Biochemist: The target is the XisI protein from Cyanobacteriota: MDSLDNYYEVIKSILVEYAKLPYAHGKLERKLVIGEDRRNYVLLTVGELKGKRVHSCIVHLEVVGDKIWIHEDGLEDGITDDLLRAGIPQNKIVLGFYLPHIRRYTEFAVN

The starting binder is an antibody Fv: VH: DVQLQQSGAELVRPGASVKLSCKASGYDLTEYRIHWVKQTPVHGLEWIGAIRILNGFTAYSQKFKGKATKTADKSSSTAYMELRSLTSEDSAVYYCTIKNRKGKLRDYWGQGTLVTVSS VL: DIVMTQSPKSMSMSVGERVTLSCKASENIFIYVSWYQQKPEQSPKLLIYGAIFNYTGVPDRFTGSGSATDFTLTLSSVQAEDLADYYCGQDRRGTLTFGAGTKLELK

Numbering is sequential along each chain, with HC or LC marking antibody residues and target residues left unprefixed. What does the site look like?

Structural biologist: It includes a largely hydrophobic patch around Leu21, Ile58 and Leu75, with Arg30 alongside, and a loop running from Gly74 to the acidic Glu76 and Asp77. Another stretch presents Tyr98, Ile102, Thr106 and Glu107. Every structure and binding outcome here is computed, with no measurements behind it.

Biochemist: HC Leu54 in CDR-H2 rests on Leu21 and Pro22, and LC Phe30 in CDR-L1 on Thr106 and Glu107. Would a variant with HC Leu54Tyr and LC Phe30Tyr lose grip?

Structural biologist: No, its predicted grip tightens, and it becomes the current lead. HC Tyr54 lies against Leu21, while LC Tyr30 keeps both partners. Tyrosine's broad ring and polar tip may suit these sites, but neither substitution can be credited alone.

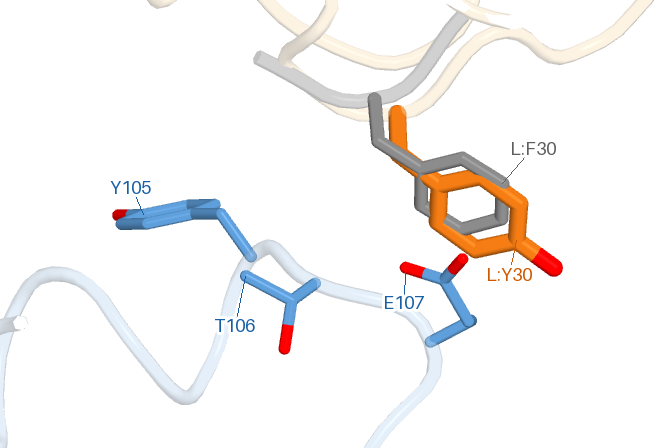
LC Phe30Tyr beside Tyr105, Thr106 and Glu107, with the old side chain gray, the new one orange and target residues blue. In every panel, a dashed line is a polar contact in that particular model; the description keeps to bonds found in a majority of the models.

Biochemist: In that lead, HC Tyr27 in CDR-H1 packs against Thr45 and hydrogen-bonds to it. Is HC Tyr27Gly a good or bad idea for binding?

Structural biologist: A bad one, as predicted binding drops. Glycine only grazes Leu49, and HC Arg33 and HC Arg52 lose their salt bridges to Glu76. Removing the ring probably costs both direct contact and support for the loop.

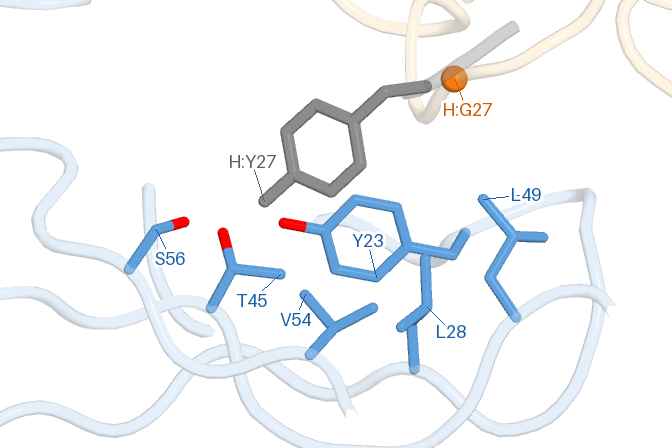
HC Tyr27Gly with Leu28, Thr45 and Leu49 among the surrounding target residues.

Biochemist: Take HC Tyr27Met with two CDR-H3 substitutions, HC Ile98Asn and HC Arg101Tyr. HC Ile98 has no steady contact, while HC Arg101 lies along Gly74 to Glu76, hydrogen-bonding to the backbone. Is binding preserved?

Structural biologist: No, it is predicted to fall sharply. HC Met27 scarcely reaches Leu49, and HC Asn98 makes no lasting contact. HC Tyr101 shifts to Glu76, Asp77 and Gly78, bonding to the Asp77 backbone. The same two Glu76 salt bridges disappear, which may contribute, though the substitutions cannot be separated.

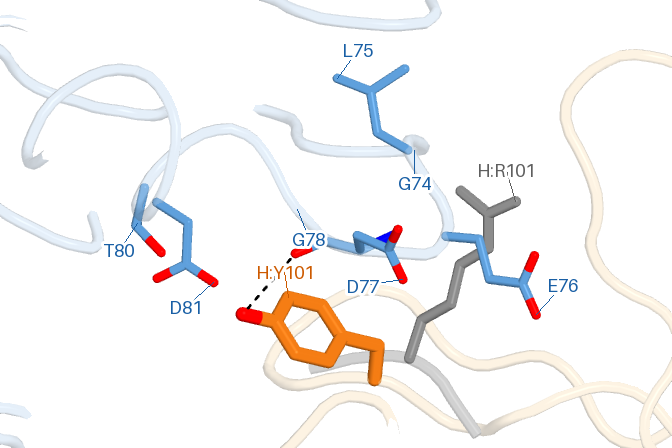
HC Arg101Tyr beside the target stretch from Gly74 to Asp81.

Biochemist: LC Tyr30 sits on Thr106 and Glu107. Would you tag LC Tyr30Gln as better, worse or a tie?

Structural biologist: Far worse, by prediction, and the model cannot place the antibody reliably. That leaves no new contacts to read, but flexible glutamine is probably a poor replacement for the flat surface that phenylalanine and tyrosine both offer.

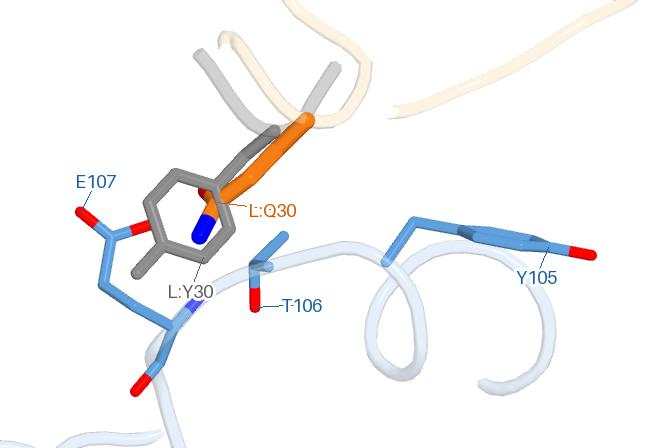
LC Tyr30Gln near Tyr105, Thr106 and Glu107.

Biochemist: LC Arg92 in CDR-L3 forms a salt bridge with Glu107. Would LC Arg92Lys loosen the grip?

Structural biologist: No, the modelled grip stays about the same. Lysine keeps the charge but finds no steady partner, so this bridge seems to contribute little. The lead keeps its arginine.

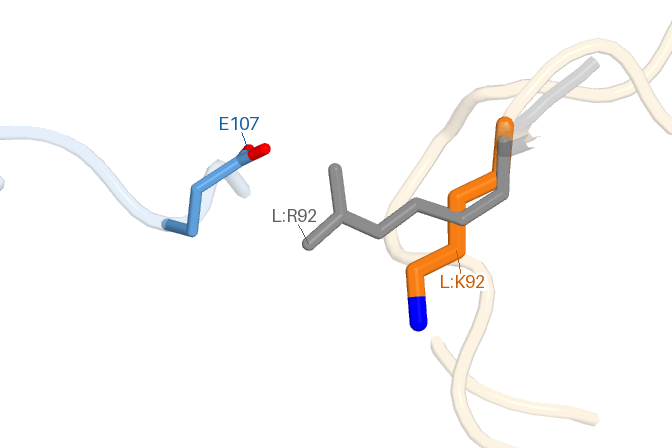
LC Arg92Lys shown with Glu107.

Biochemist: HC Arg52 in CDR-H2 pairs with Glu76. How good an idea is HC Arg52Glu?

Structural biologist: A poor one, since computed affinity declines. The glutamate hardly meets Glu76, and HC Arg33 also loses its bridge there, although HC Arg106 gains one. A negative charge facing this acidic loop is probably repelled.

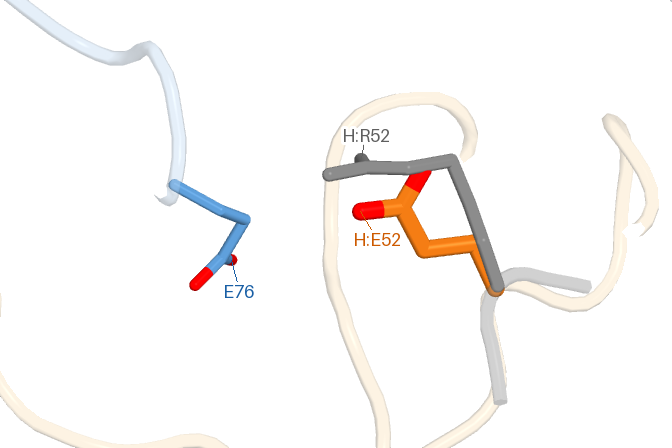
HC Arg52Glu near Glu76, with the old binder laid onto the new pose.

Biochemist: HC Glu31 in CDR-H1 forms a salt bridge with Arg30, HC Arg101 follows Gly74 to Glu76, and HC Lys102 makes a backbone hydrogen bond to Tyr98. Does binding survive HC Glu31Trp, HC Arg101Gly and HC Lys102Arg together?

Structural biologist: It survives and improves in the prediction, making this the current lead. HC Trp31 spreads across Tyr18, Leu21, Arg30, Leu43, Ile58 and Leu75. HC Gly101 has no steady contact, HC Arg102 only brushes the target, and the HC Arg52 bridge goes. Covering the hydrophobic patch is a plausible source of the gain, though all three changed at once.

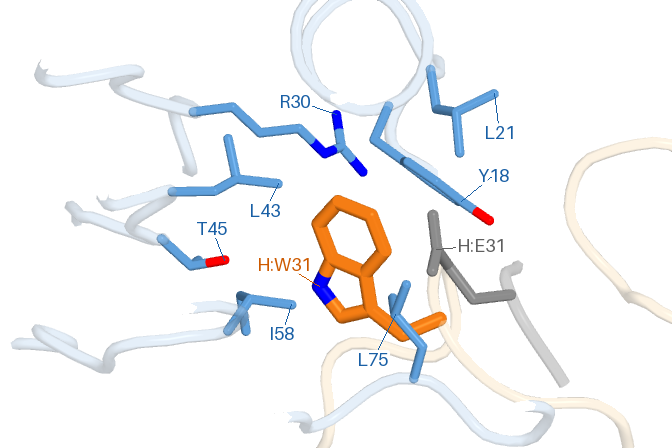
HC Glu31Trp among target residues including Tyr18, Leu21, Arg30, Ile58 and Leu75.

Biochemist: HC Tyr32 hydrogen-bonds to the Gly74 backbone, HC Arg33 bridges to Glu76 and Asp77, and HC Lys99 leans on Glu76. Better, worse or a tie for HC Tyr32Ser, HC Arg33Tyr and HC Lys99Val combined?

Structural biologist: Much worse, as modelled, with no trustworthy binding pose. Two positive charges and a hydrogen-bonding ring are taken from beside the acidic loop. That probably undermines the fit, but I cannot say which loss matters most.

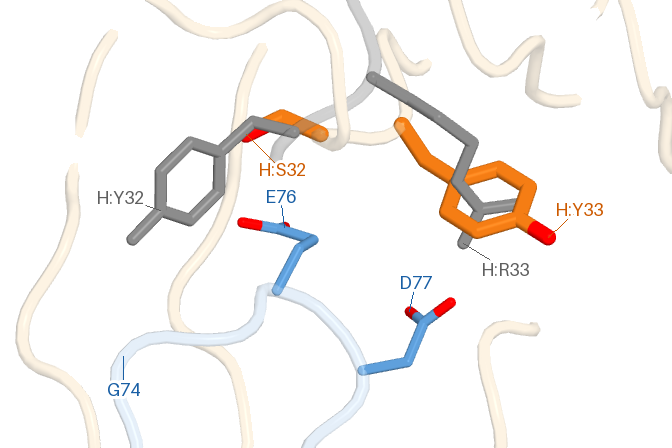
HC Arg33Tyr and HC Tyr32Ser near Gly74, Glu76 and Asp77.

Biochemist: HC Leu105 in CDR-H3 has no steady contact with the target. Would HC Leu105Ala weaken the hold?

Structural biologist: No, the predicted hold strengthens, and this is now the current lead. Alanine makes no contact either, but HC Arg102 gains a salt bridge to Asp81 and a backbone hydrogen bond to Tyr98. HC Lys104 loses its bond to the Cys57 backbone, and LC Ile52 leaves Ile102. The effect looks indirect, perhaps because a smaller side chain lets CDR-H3 settle differently.

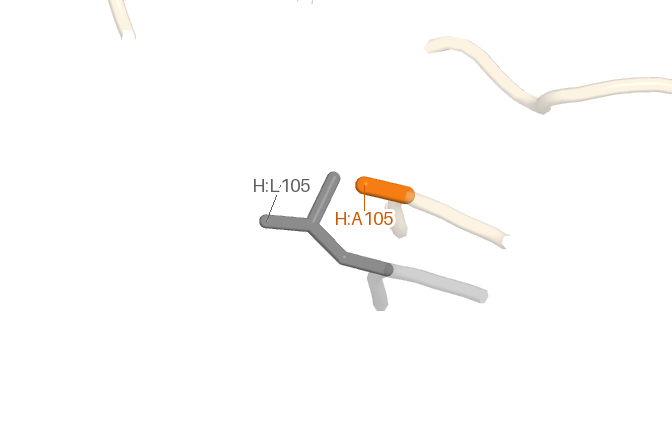
HC Leu105Ala, with no target residue close enough to be drawn.

Biochemist: HC Thr30 in CDR-H1 now lies against Arg30 and hydrogen-bonds to it. Is HC Thr30Ile a good idea or a bad one?

Structural biologist: Neither, really. Predicted binding holds steady, and the lead is unchanged. Isoleucine meets Pro22 instead, while HC Tyr27 picks up Leu28 and Thr45. The added packing may offset the lost hydrogen bond.

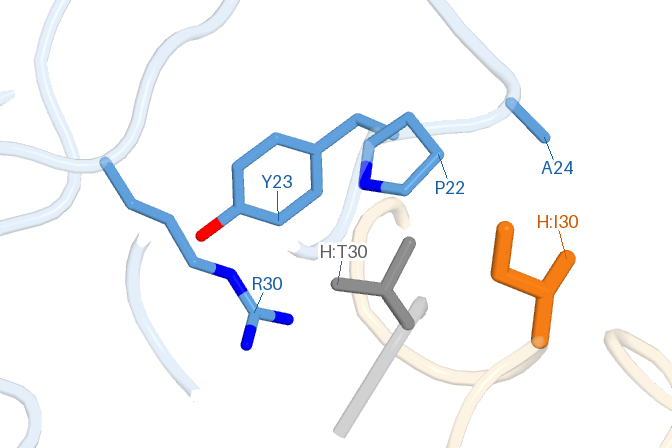
HC Thr30Ile beside Pro22, Tyr23, Ala24 and Arg30.

Biochemist: HC Asp28 in CDR-H1 forms a salt bridge with Arg30, and LC Ile31 in CDR-L1 touches Tyr98 and Thr106. Is binding maintained with HC Asp28Gln and LC Ile31Phe?

Structural biologist: No, it is greatly reduced in the model. HC Gln28 finds no steady partner, and HC Arg102 loses its bond to the Asp77 backbone. LC Phe31 keeps both contacts and adds Ile102. The missing charge or the bulkier ring could be responsible, and this pair cannot tell us which.

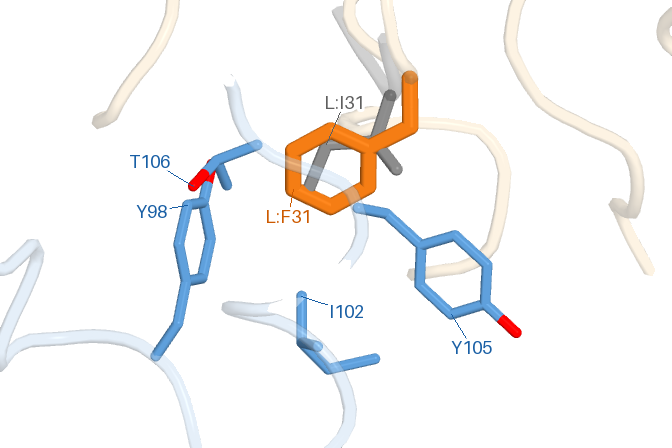
LC Ile31Phe beside Tyr98, Ile102, Tyr105 and Thr106.

Biochemist: Back to HC Thr30 and its hydrogen bond with Arg30. Which tag does HC Thr30Val get?

Structural biologist: A predicted tie, so threonine stays. Valine has nearly the same shape without the hydroxyl, and it rests on Leu21. As with isoleucine, hydrophobic contact appears to be a fair trade for the hydrogen bond.

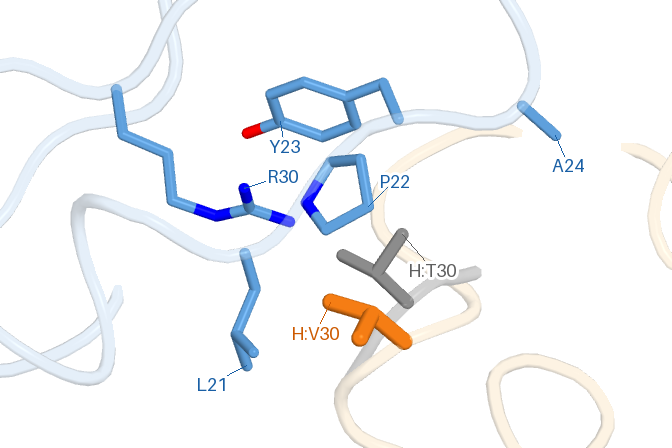
HC Thr30Val near Leu21 to Ala24 and Arg30.

Biochemist: HC Arg106 in CDR-H3 lies against Gly74 and hydrogen-bonds to its backbone. Would the HC Arg106Leu variant lose grip?

Structural biologist: Yes, the computed grip loosens a great deal. Leucine makes no steady contact, HC Arg102 loses its links to Asp77 and Asp81, and HC Arg33 no longer packs against Glu76. Arginine's reach and hydrogen bonding probably help hold CDR-H3 against the target loop.

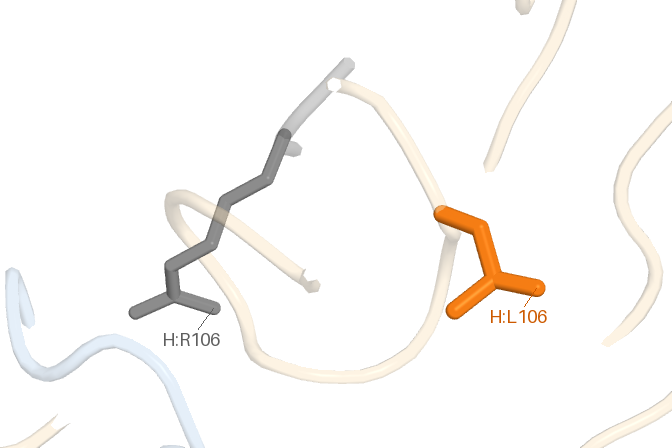
HC Arg106Leu, with the old binder laid onto the new pose and no target residue close enough to be drawn.

Biochemist: HC Gly26 just brushes Leu49, HC Gly101 just brushes Glu76, and HC Lys104 rests on Gly74. Are HC Gly26Glu, HC Gly101Asn and HC Lys104Pro a good idea together?

Structural biologist: No, predicted binding drops steeply. HC Glu26 gains a salt bridge to Lys50, but HC Asn101 and HC Pro104 make only glancing contacts, and HC Arg102 loses its hydrogen bonds to Asp77 and Tyr98. Replacing glycines and adding proline restricts the backbone, which might distort the loops, though no single cause is isolated.

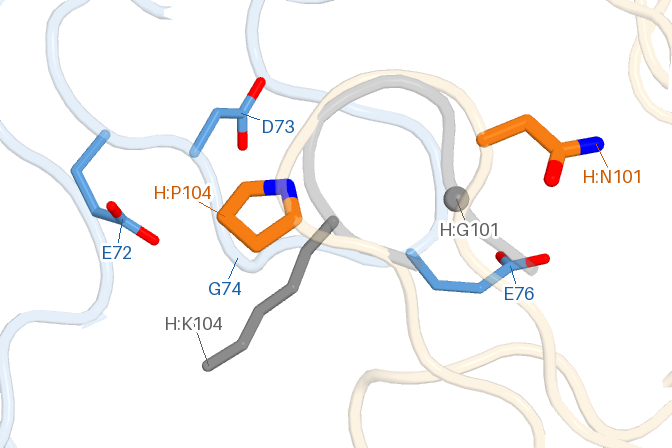
HC Lys104Pro and HC Gly101Asn near Glu72, Asp73, Gly74 and Glu76.

Biochemist: HC Trp31 covers the hydrophobic patch, LC Tyr30 sits on Thr106 and Glu107, and LC Phe53 in CDR-L2 meets Tyr98 and Ile102. Is binding preserved with HC Trp31Glu, LC Tyr30Gln and LC Phe53Val?

Structural biologist: No, it is expected to be far weaker. HC Glu31 bridges to Arg30 but abandons the patch, LC Gln30 keeps only Thr106, and LC Val53 hardly reaches Ile102. Lost aromatic packing is the likely theme. LC Tyr30Gln was very costly alone in an earlier lead, so it could explain much of this.

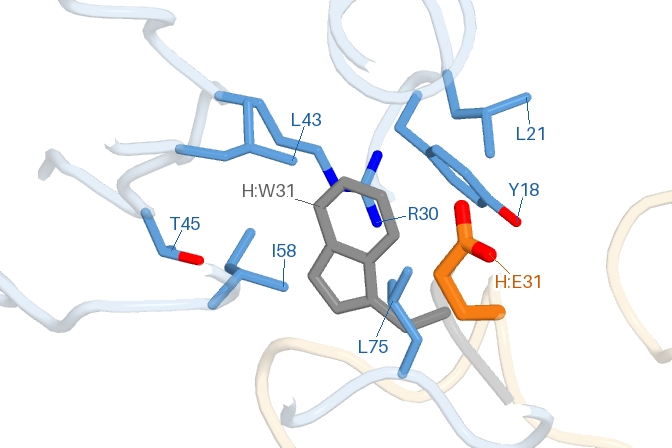
HC Trp31Glu among target residues including Tyr18, Leu21, Arg30, Ile58 and Leu75.

Biochemist: Starting again from HC Trp31 on the patch and LC Phe53 on Tyr98 and Ile102, how would you tag HC Trp31Val with LC Phe53Leu?

Structural biologist: A tie in the prediction, so the lead stands. HC Val31 touches only Leu75, while LC Leu53 keeps both partners. HC Tyr32 gains contact with Glu76, and LC Ile52 with Ile102. The contacts don't fully explain why losing so much packing costs so little, but neither ring appears essential.

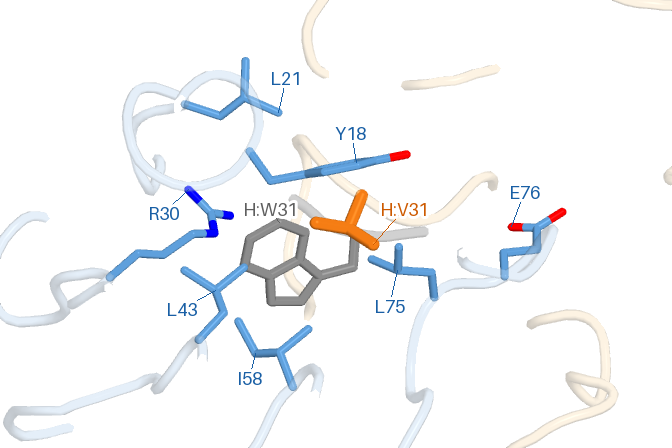
HC Trp31Val among target residues including Leu21, Arg30, Ile58 and Leu75.

Biochemist: Which design comes out best overall?

Structural biologist: The one carrying HC Glu31Trp, HC Leu54Tyr, HC Arg101Gly, HC Lys102Arg, HC Leu105Ala and LC Phe30Tyr. It is predicted to bind far better than the start, with a confidently modelled interface. Its sequence is: VH: DVQLQQSGAELVRPGASVKLSCKASGYDLTWYRIHWVKQTPVHGLEWIGAIRIYNGFTAYSQKFKGKATKTADKSSSTAYMELRSLTSEDSAVYYCTIKNGRGKARDYWGQGTLVTVSS VL: DIVMTQSPKSMSMSVGERVTLSCKASENIYIYVSWYQQKPEQSPKLLIYGAIFNYTGVPDRFTGSGSATDFTLTLSSVQAEDLADYYCGQDRRGTLTFGAGTKLELK

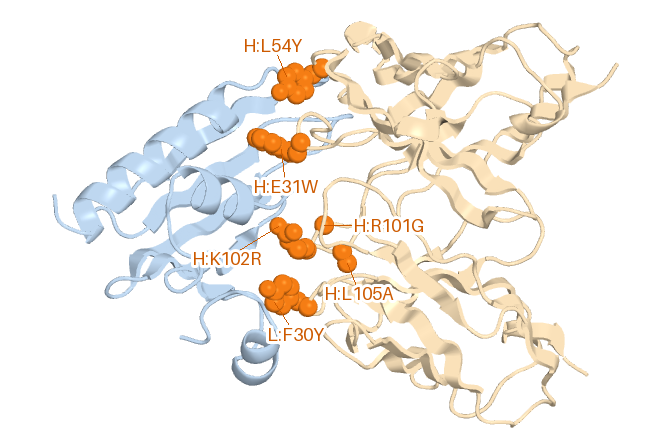
The whole final complex, with the target pale blue, the binder pale orange and side chains that differ from the start as orange spheres.

Biochemist: So what does this target want from a binder?

Structural biologist: The predictions favor positive, hydrogen-bonding side chains along Gly74 to Asp81. HC Arg106 has the most direct support, with HC Arg33, HC Lys99 and HC Arg102 also engaging that stretch. They favor an aromatic ring at LC position 30 against Thr106 and Glu107, and a small residue at HC position 105.

Hydrophobic side chains seem to suit HC position 31, on the patch around Leu75, and LC position 53, against Tyr98 and Ile102, with some freedom in size. HC Tyr54 covers Leu21 and Pro22. HC position 30 accepts threonine, valine or isoleucine, and LC position 92 accepts lysine.

The predictions argue against a negative charge at HC position 52, stripping HC Tyr27 to glycine, or replacing LC Tyr30 with glutamine or HC Arg106 with leucine. On the weaker evidence of combined substitutions, they also favor keeping HC Asp28 opposite Arg30 and avoiding proline at HC position 104.